# Replacing side chains on a minibinder against a Thioclava DUF6455 protein

A tryptophan stands out on the target's helical surface, among alanines, other nonpolar residues and a few charges. The target is a DUF6455 domain-containing protein from Thioclava, and the binder is a 91-residue miniprotein. All structures and binding outcomes here are calculated, with none measured.

Target sequence: MCAAKNLNRHAAMMNRMAQLMGADLSAEMAQGRLSGEGWKDALIRCTECTDPEACVVWLSERDPAQAPAEAPPSYCENRLMMSRLREAARARTEGVE

Starting binder: MEDELLERIDELFEEVIEAVESGDDHEFELLDELAERIKELIKKVLGNDALAEMFTSIIEFFKKNKDPERAIKGLREMKKLIRDLIELAKE

Folding the sequences together gives this model.
Amino acid sequence: MCAAKNLNRHAAMMNRMAQLMGADLSAEMAQGRLSGEGWKDALIRCTECTDPEACVVWLSERDPAQAPAEAPPSYCENRLMMSRLREAARARTEGVE
Amino acid sequence: MEDELLERIDELFEEVIEAVESGDDHEFELLDELAERIKELIKKVLGNDALAEMFTSIIEFFKKNKDPERAIKGLREMKKLIRDLIELAKE
Repeated sequence: MCAAKNLNRHAAMMNRMAQLMGADLSAEMAQGRLSGEGWKDALIRCTECTDPEACVVWLSERDPAQAPAEAPPSYCENRLMMSRLREAARARTEGVE
Repeated sequence: MEDELLERIDELFEEVIEAVESGDDHEFELLDELAERIKELIKKVLGNDALAEMFTSIIEFFKKNKDPERAIKGLREMKKLIRDLIELAKE
């Protein structure tokens, strides 16, 4: 299905996408909000993306340190997971008041 | 070669889980060794530092947070995930 190099590339892309949603996937896993199986399933979905080159460009144009993105790209195979991460991050920011 | 590293990692997971369960003073040393052995495996099998850093970050979280039940569950999930990733990489 996937070569080892492809798995590592997509893991990095997935981690960067989550950072742009305002989340840290390793923290999500460590705190139990994302299971190891869930992370594996997300990685498999990411490796099945039909538009990885567009994703690389989209990621390269953005800096999570400046501002979170409003939403994942519509073609992202993990858009539901990433949108949930974005909403959770938004709630944390709005709850600080 | 990789079989020997996997066997050592399996042993470390069991030792770490036991140390976390008992509150053993050596748990941090065992967690550090586990992180190093996982990093070595991921670099050798998958060839990328980014994935190794994810596992290191998770282990650092367990060291900083006193929640043994969470850490034990997470360690068991990590063990399974690592084996699954190695199988996927063989494809």

Every replacement is in the binder. Each candidate is built on, and compared with, the incumbent, the best design so far.

## p.Leu46Arg, p.Ile58Leu, p.Asp84Glu

What happens when Leu46 (by target Ala4 and Asn8), Ile58 (against target Ser26, Met29 and Ala30) and Asp84 (salt-bridged to target Lys40) all change?

Predicted binding is sharply reduced. No reliable complex emerges, so contacts cannot identify the cause.

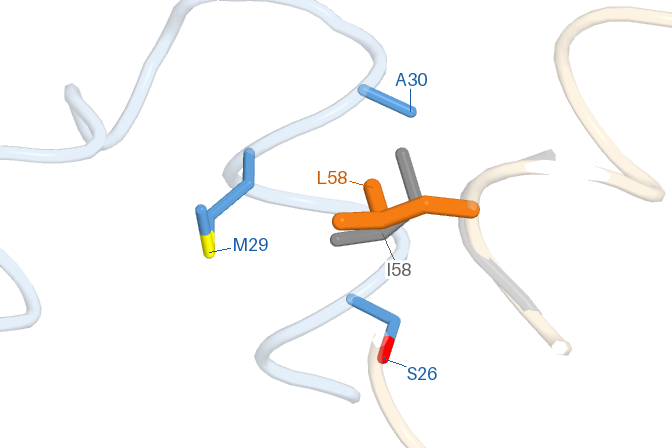
p.Ile58Leu beside target Ser26, Met29 and Ala30, with the old side chain gray, the new one orange and the target blue. These views use one predicted model apiece and draw its polar contacts as dashes; the discussion ignores those that don't recur across predictions.

## p.Leu51Ala, p.Phe61His

In binder helix 3, Leu51 touches target Trp39, while Phe61 covers target Ala30 and Gln31. How does replacing both fare?

Predicted binding is improved, and both carry forward. Ala51 hardly reaches Trp39, but His61 hydrogen-bonds to target Asp24 and meets Ser26, Ala27 and Ala30. A polar ring may suit this partly polar patch.

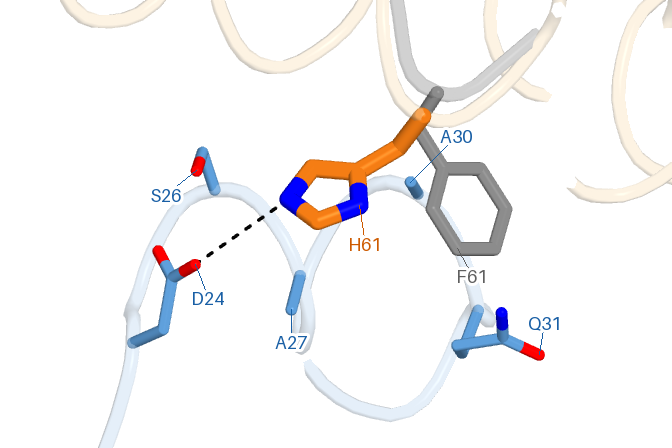
p.Phe61His with target Asp24, Ser26, Ala27, Ala30 and Gln31.

## p.Asn48Ser, p.Ala51Ile, p.Glu77Gln

Loop residue Asn48 touches target Asn8, Ala51 grazes target Trp39, and Glu77 meets target Ser35 and the Gly36 backbone. What do these replacements bring?

The candidate scores above the incumbent and succeeds it. Ser48 hydrogen-bonds to Asn8, Ile51 spans target Leu7, Ala11 and Trp39, and Gln77 keeps the old contacts. The added bond and fuller nonpolar packing could both contribute.

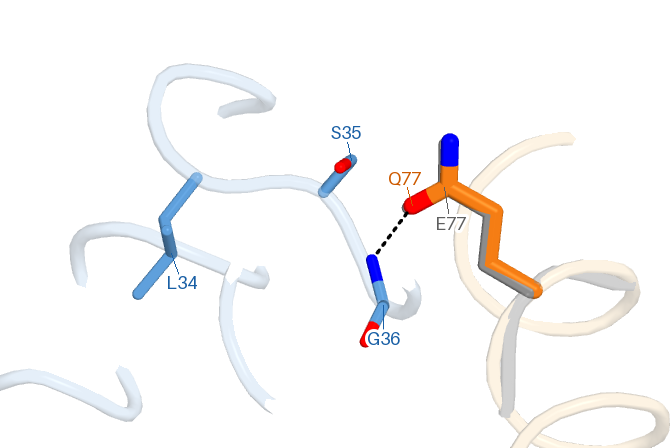
p.Glu77Gln with target Leu34, Ser35 and Gly36.

## p.Phe62Ile, p.Arg70Ile, p.Gly74Val

Phe62 touches target Ala30, Arg70 touches Ala30 and Gln31, and Gly74 has no stable partner. Does branching at all three matter?

Predicted binding is essentially unchanged, so the incumbent stays. Val74 reaches target Met29 and Ala30, but both isoleucines draw back from Ala30, perhaps cancelling the gain.

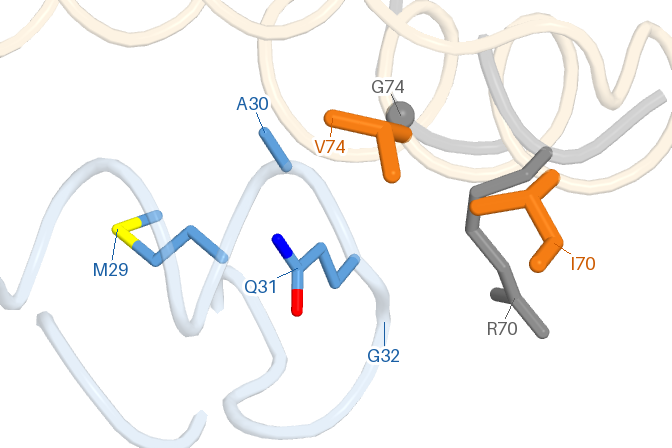
p.Arg70Ile and p.Gly74Val with target Met29, Ala30, Gln31 and Gly32.

## p.Leu46Pro, p.Ala50Asp, p.Leu85Asp

Leu46 brushes target Ala4 and Leu7, Ala50 meets target Asn8, Ala11 and Ala12, and Leu85 rests against target Trp39. What follows from a proline and two acids?

They are predicted to diminish binding greatly, leaving no dependable pose. Proline may disturb binder helix 2, and burying charges against nonpolar surfaces is usually costly.

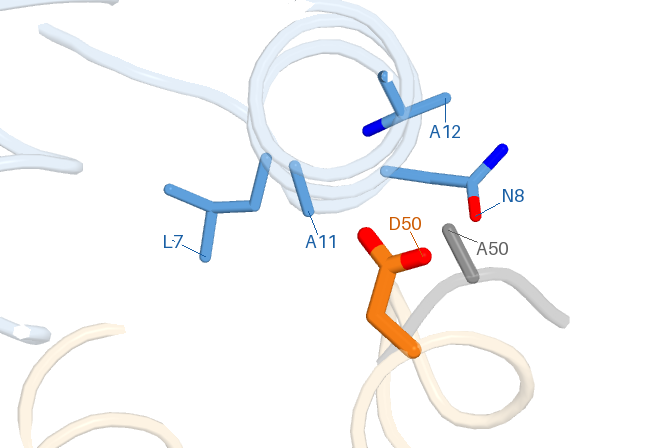
p.Ala50Asp laid onto the earlier design's pose, with target Leu7, Asn8, Ala11 and Ala12.

## p.Leu46Met, p.Ala50Ile, p.Glu91Asn

What if Leu46 and Ala50, with those same partners, grow instead, while Glu91, which skims target Met1, becomes asparagine?

The candidate scores level with the incumbent and is set aside. Met46 gains target Leu7 as binder Ile51 and Leu88 lose it, and Ile50 still covers target Ala11 and Ala12. Contacts seem merely redistributed.

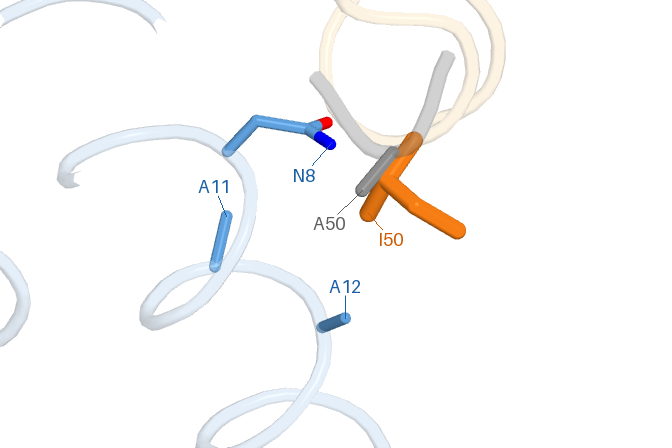
p.Ala50Ile with target Asn8, Ala11 and Ala12.

## p.Asp49Asn, p.Ile51Val, p.Gln77Ile

Asp49 bonds through its backbone to target Asn8, Ile51 spans target Leu7, Ala11 and Trp39, and Gln77 engages target Ser35 and Gly36. How do these changes compare?

The candidate scores far below the incumbent. Asn49 keeps its bond, but Val51 retains only Trp39, and Ile77 cannot make the side-chain hydrogen bond to Gly36. Either loss could matter.

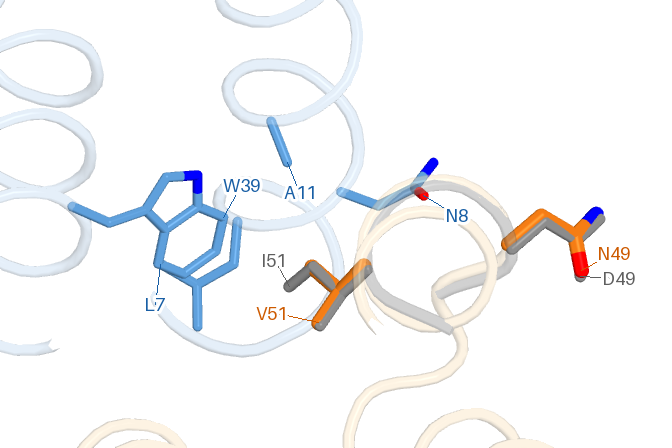
p.Ile51Val and p.Asp49Asn with target Leu7, Asn8, Ala11 and Trp39.

## p.Met54Phe, p.Gly74Val, p.Glu91Gln

Met54 meets target Ser26 and Trp39, Gly74 lacks a partner, and Glu91 skims target Met1. What is the effect of replacing them together?

The trio is predicted to boost binding and makes the new incumbent. Phe54 fits against target Leu25, Ser26, Met29 and Trp39, Val74 covers Met29 and Ala30, and Gln91 stays marginal. Binder His61 also gains a hydrogen bond to Ser26. Better burial around Met29 is a plausible reason.

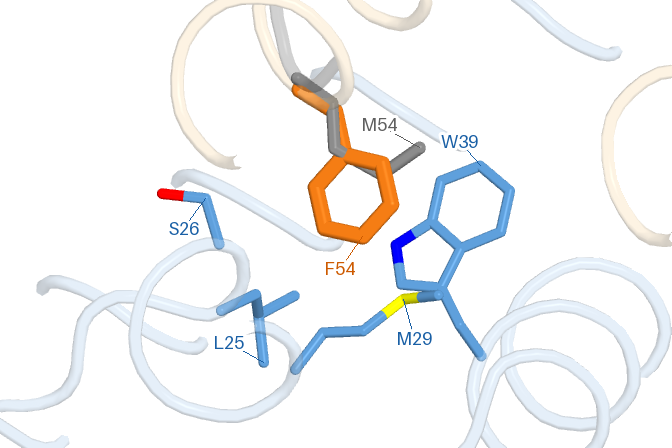
p.Met54Phe with target Leu25, Ser26, Met29 and Trp39.

## p.Phe54Trp, p.Ile58Met, p.Asn65Phe

Phe54 occupies that patch, Ile58 touches target Ser26, Met29 and Ala30, and loop residue Asn65 has no lasting contact. How do bulkier or longer side chains do?

Predicted binding is greatly reduced. Met58 keeps the same partners and Phe65 reaches target Ala30 and Gln31, but Trp54 loses Leu25. Binder Phe62 and Val74 also lose contacts, suggesting crowding.

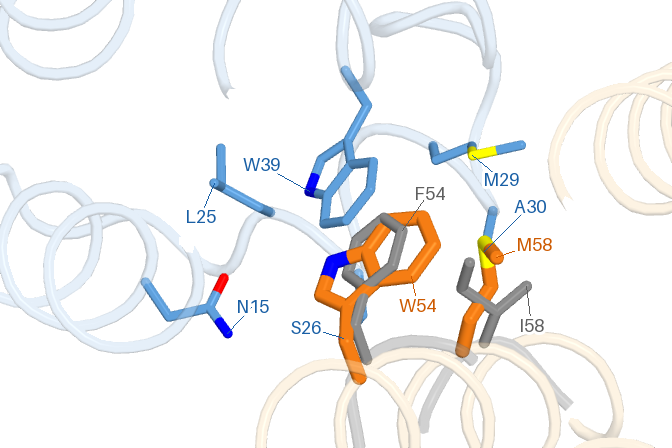
p.Phe54Trp and p.Ile58Met with target Asn15, Leu25, Ser26, Met29, Ala30 and Trp39.

## p.Leu46Val, p.Ile72Ala, p.Arg83His

Leu46 touches target Ala4, while Ile72 and Arg83 make no persistent target contact. Do these replacements register?

Predicted binding is about the same, and none is kept. Val46 trades Ala4 for target Leu7, and the other two remain off the interface, which probably explains the tie.

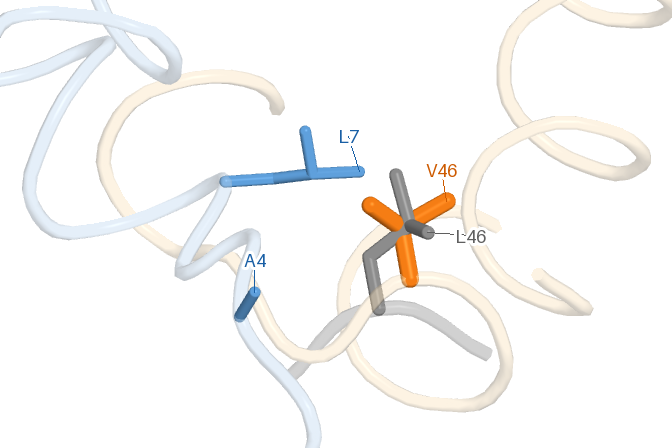
p.Leu46Val with target Ala4 and Leu7.

## p.Asp49Thr, p.Val74Lys

Asp49's backbone bonds to target Asn8, and Val74 covers target Met29 and Ala30. What comes of threonine and lysine here?

This pair scores far below the incumbent. Thr49 keeps its bond, and Lys74 bonds to the backbones of target Met29 and Leu34. However, binder Ile58 loses Ala30 and Arg70 loses its bond to target Gln31. The new bonds may not repay burying a charge.

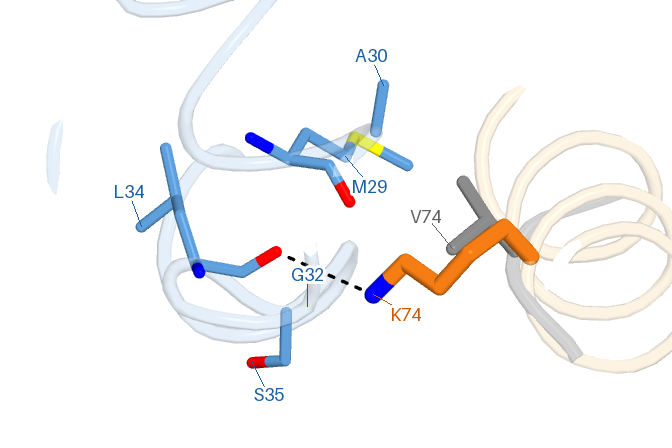
p.Val74Lys with target Met29, Ala30, Gly32, Leu34 and Ser35.

## p.Phe54Val, p.Val74Met, p.Gln77Ser

Phe54 and Val74 share target Met29 among their partners, and Gln77 meets target Ser35 and Gly36. Where does changing all three lead?

Predicted binding is reduced. Val54 gives up target Leu25 and Met29, Met74 makes only glancing contact, and Ser77 keeps the Gly36 bond but loses Ser35. Thinner packing is the likely cost.

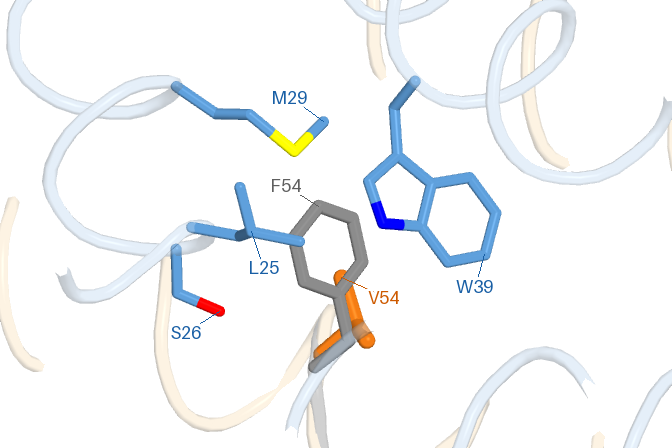
p.Phe54Val with target Leu25, Ser26, Met29 and Trp39.

## p.Leu46Ile, p.Gly47Phe, p.Asn65Gln

Leu46 touches target Ala4, Gly47 brushes target Asn8, and Asn65 has no settled partner. Does this combination shift anything?

The candidate ties with the incumbent, which remains. All three new side chains only graze the target, apparently too lightly to count.

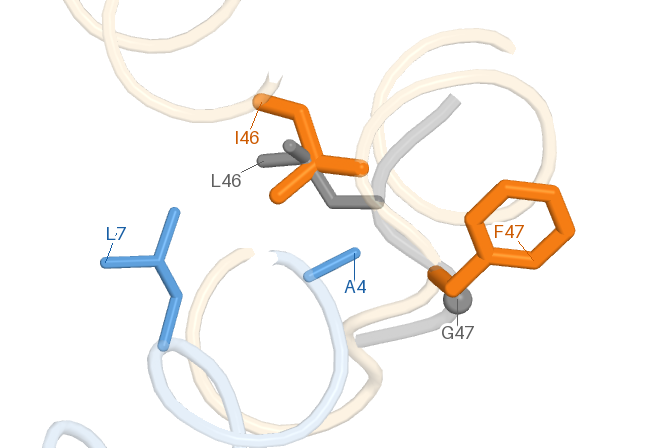
p.Leu46Ile and p.Gly47Phe with target Ala4 and Leu7.

## p.Arg70Ile, p.Gln77Glu, p.Ala89Asp

In binder helix 4, Arg70 bonds to target Gln31, Gln77 to target Gly36, and Ala89 touches target Ala4. What does a more negative helix do?

It leaves predicted binding largely unchanged and is not adopted. Ile70 touches Gln31 without the bond, Glu77 matches glutamine's contacts, and Asp89 skims target Leu7. These sites seem tolerant of charge changes.

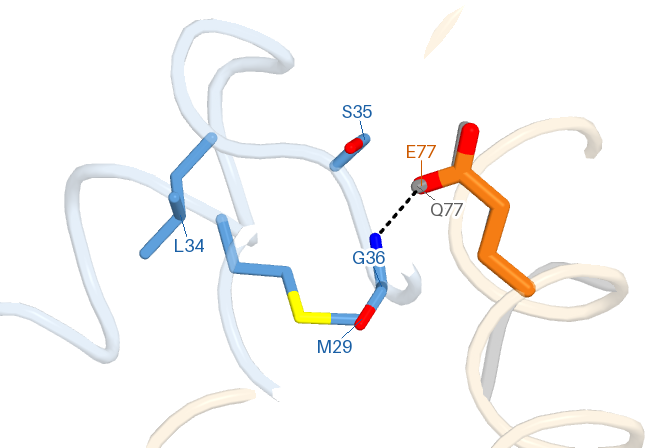
p.Gln77Glu with target Met29, Leu34, Ser35 and Gly36.

## p.Leu46Val, p.Ala89His

Both Leu46 and Ala89 lie against target Ala4. What happens when they change together?

Predicted binding holds steady, as does the incumbent. Both new residues lose Ala4 and just brush target Leu7, suggesting that this edge contributes little.

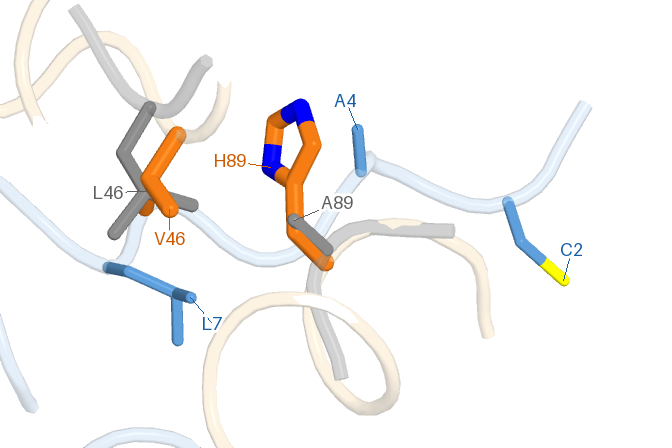
p.Ala89His and p.Leu46Val with target Cys2, Ala4 and Leu7.

## p.Val45Ile, p.Leu85Trp

Val45 grazes target Ala4, and Leu85 rests against target Trp39. How does enlarging both turn out?

The change is predicted to diminish binding sharply. Ile45 loses contact, while Trp85 reaches target Leu7, Trp39, Lys40 and Leu43. Binder Ile51 loses Leu7 and Gln77 loses target Ser35, so the large ring may displace its neighbors.

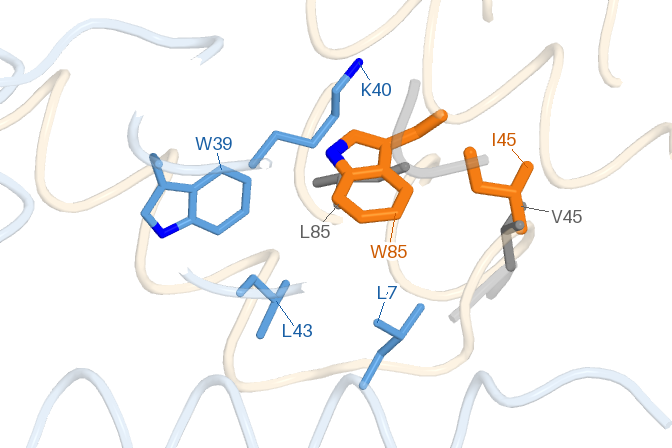
p.Leu85Trp and p.Val45Ile with target Leu7, Trp39, Lys40 and Leu43.

## p.Ala50Thr, p.Phe54Tyr, p.Leu85Tyr

Ala50 meets target Asn8, Ala11 and Ala12, while Phe54 and Leu85 both touch target Trp39. What do three hydroxyl-bearing residues do?

Predicted binding is heavily reduced. Thr50 adds a bond to Asn8, Tyr54 keeps phenylalanine's partners, and Tyr85 adds target Leu43. Yet binder Lys80 loses its salt bridge to target Glu37, and Leu88 loses target Ile44. Bulk at position 85 or buried hydroxyls could be responsible.

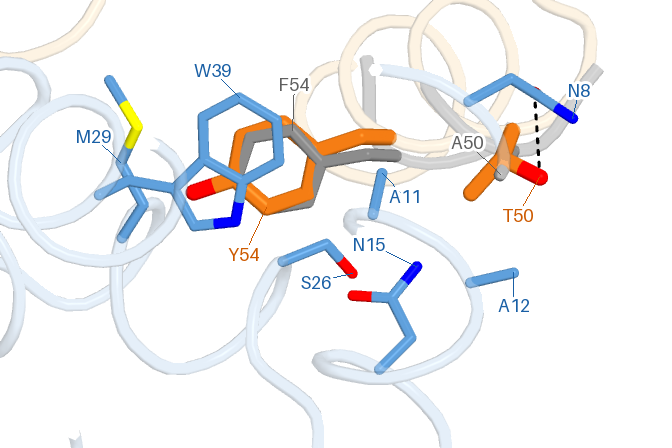
p.Phe54Tyr and p.Ala50Thr with target Asn8, Ala11, Ala12, Asn15, Ser26, Met29 and Trp39.

## What does this target want from a binder?

The best design carries p.Asn48Ser, p.Leu51Ile, p.Met54Phe, p.Phe61His, p.Gly74Val, p.Glu77Gln and p.Glu91Gln, and its predicted binding is far above that of the start.

Final binder: MEDELLERIDELFEEVIEAVESGDDHEFELLDELAERIKELIKKVLGSDAIAEFFTSIIEHFKKNKDPERAIKVLRQMKKLIRDLIELAKQ

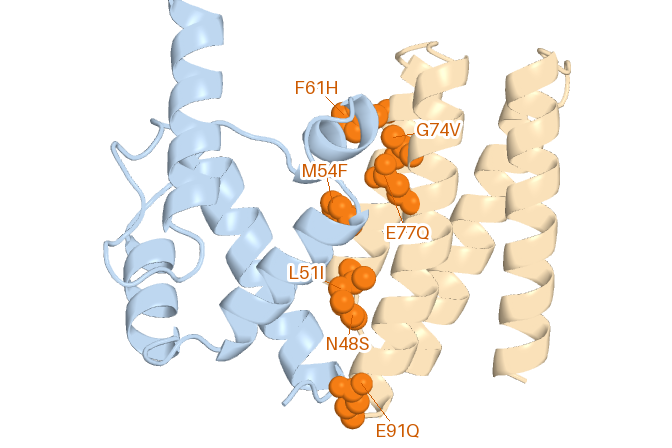
The final complex, with the target pale blue, the binder pale orange and side chains that differ from the start as orange spheres.

Since replacements always came in groups, single-position preferences are inferences. The predictions favor a closely fitted nonpolar center: binder Ile51, Phe54, Leu81 and Leu85 around target Trp39, with Ile58 and Val74 over target Met29 and Ala30.

Around it they favor polar partners: binder Ser48 for target Asn8, His61 for Asp24 and Ser26, and glutamine or glutamate at position 77 for the Gly36 backbone. Binder Lys80 and Asp84 retain salt bridges to target Glu37 and Lys40.

Binder positions 70 and 89 appear tolerant, as does 46 for aliphatic residues or methionine. The predictions argue against charges on the nonpolar patches, large rings at 85, and bigger or much smaller residues at 54. Both candidates that alter Asp49 also fare badly, though its contacts do not explain why.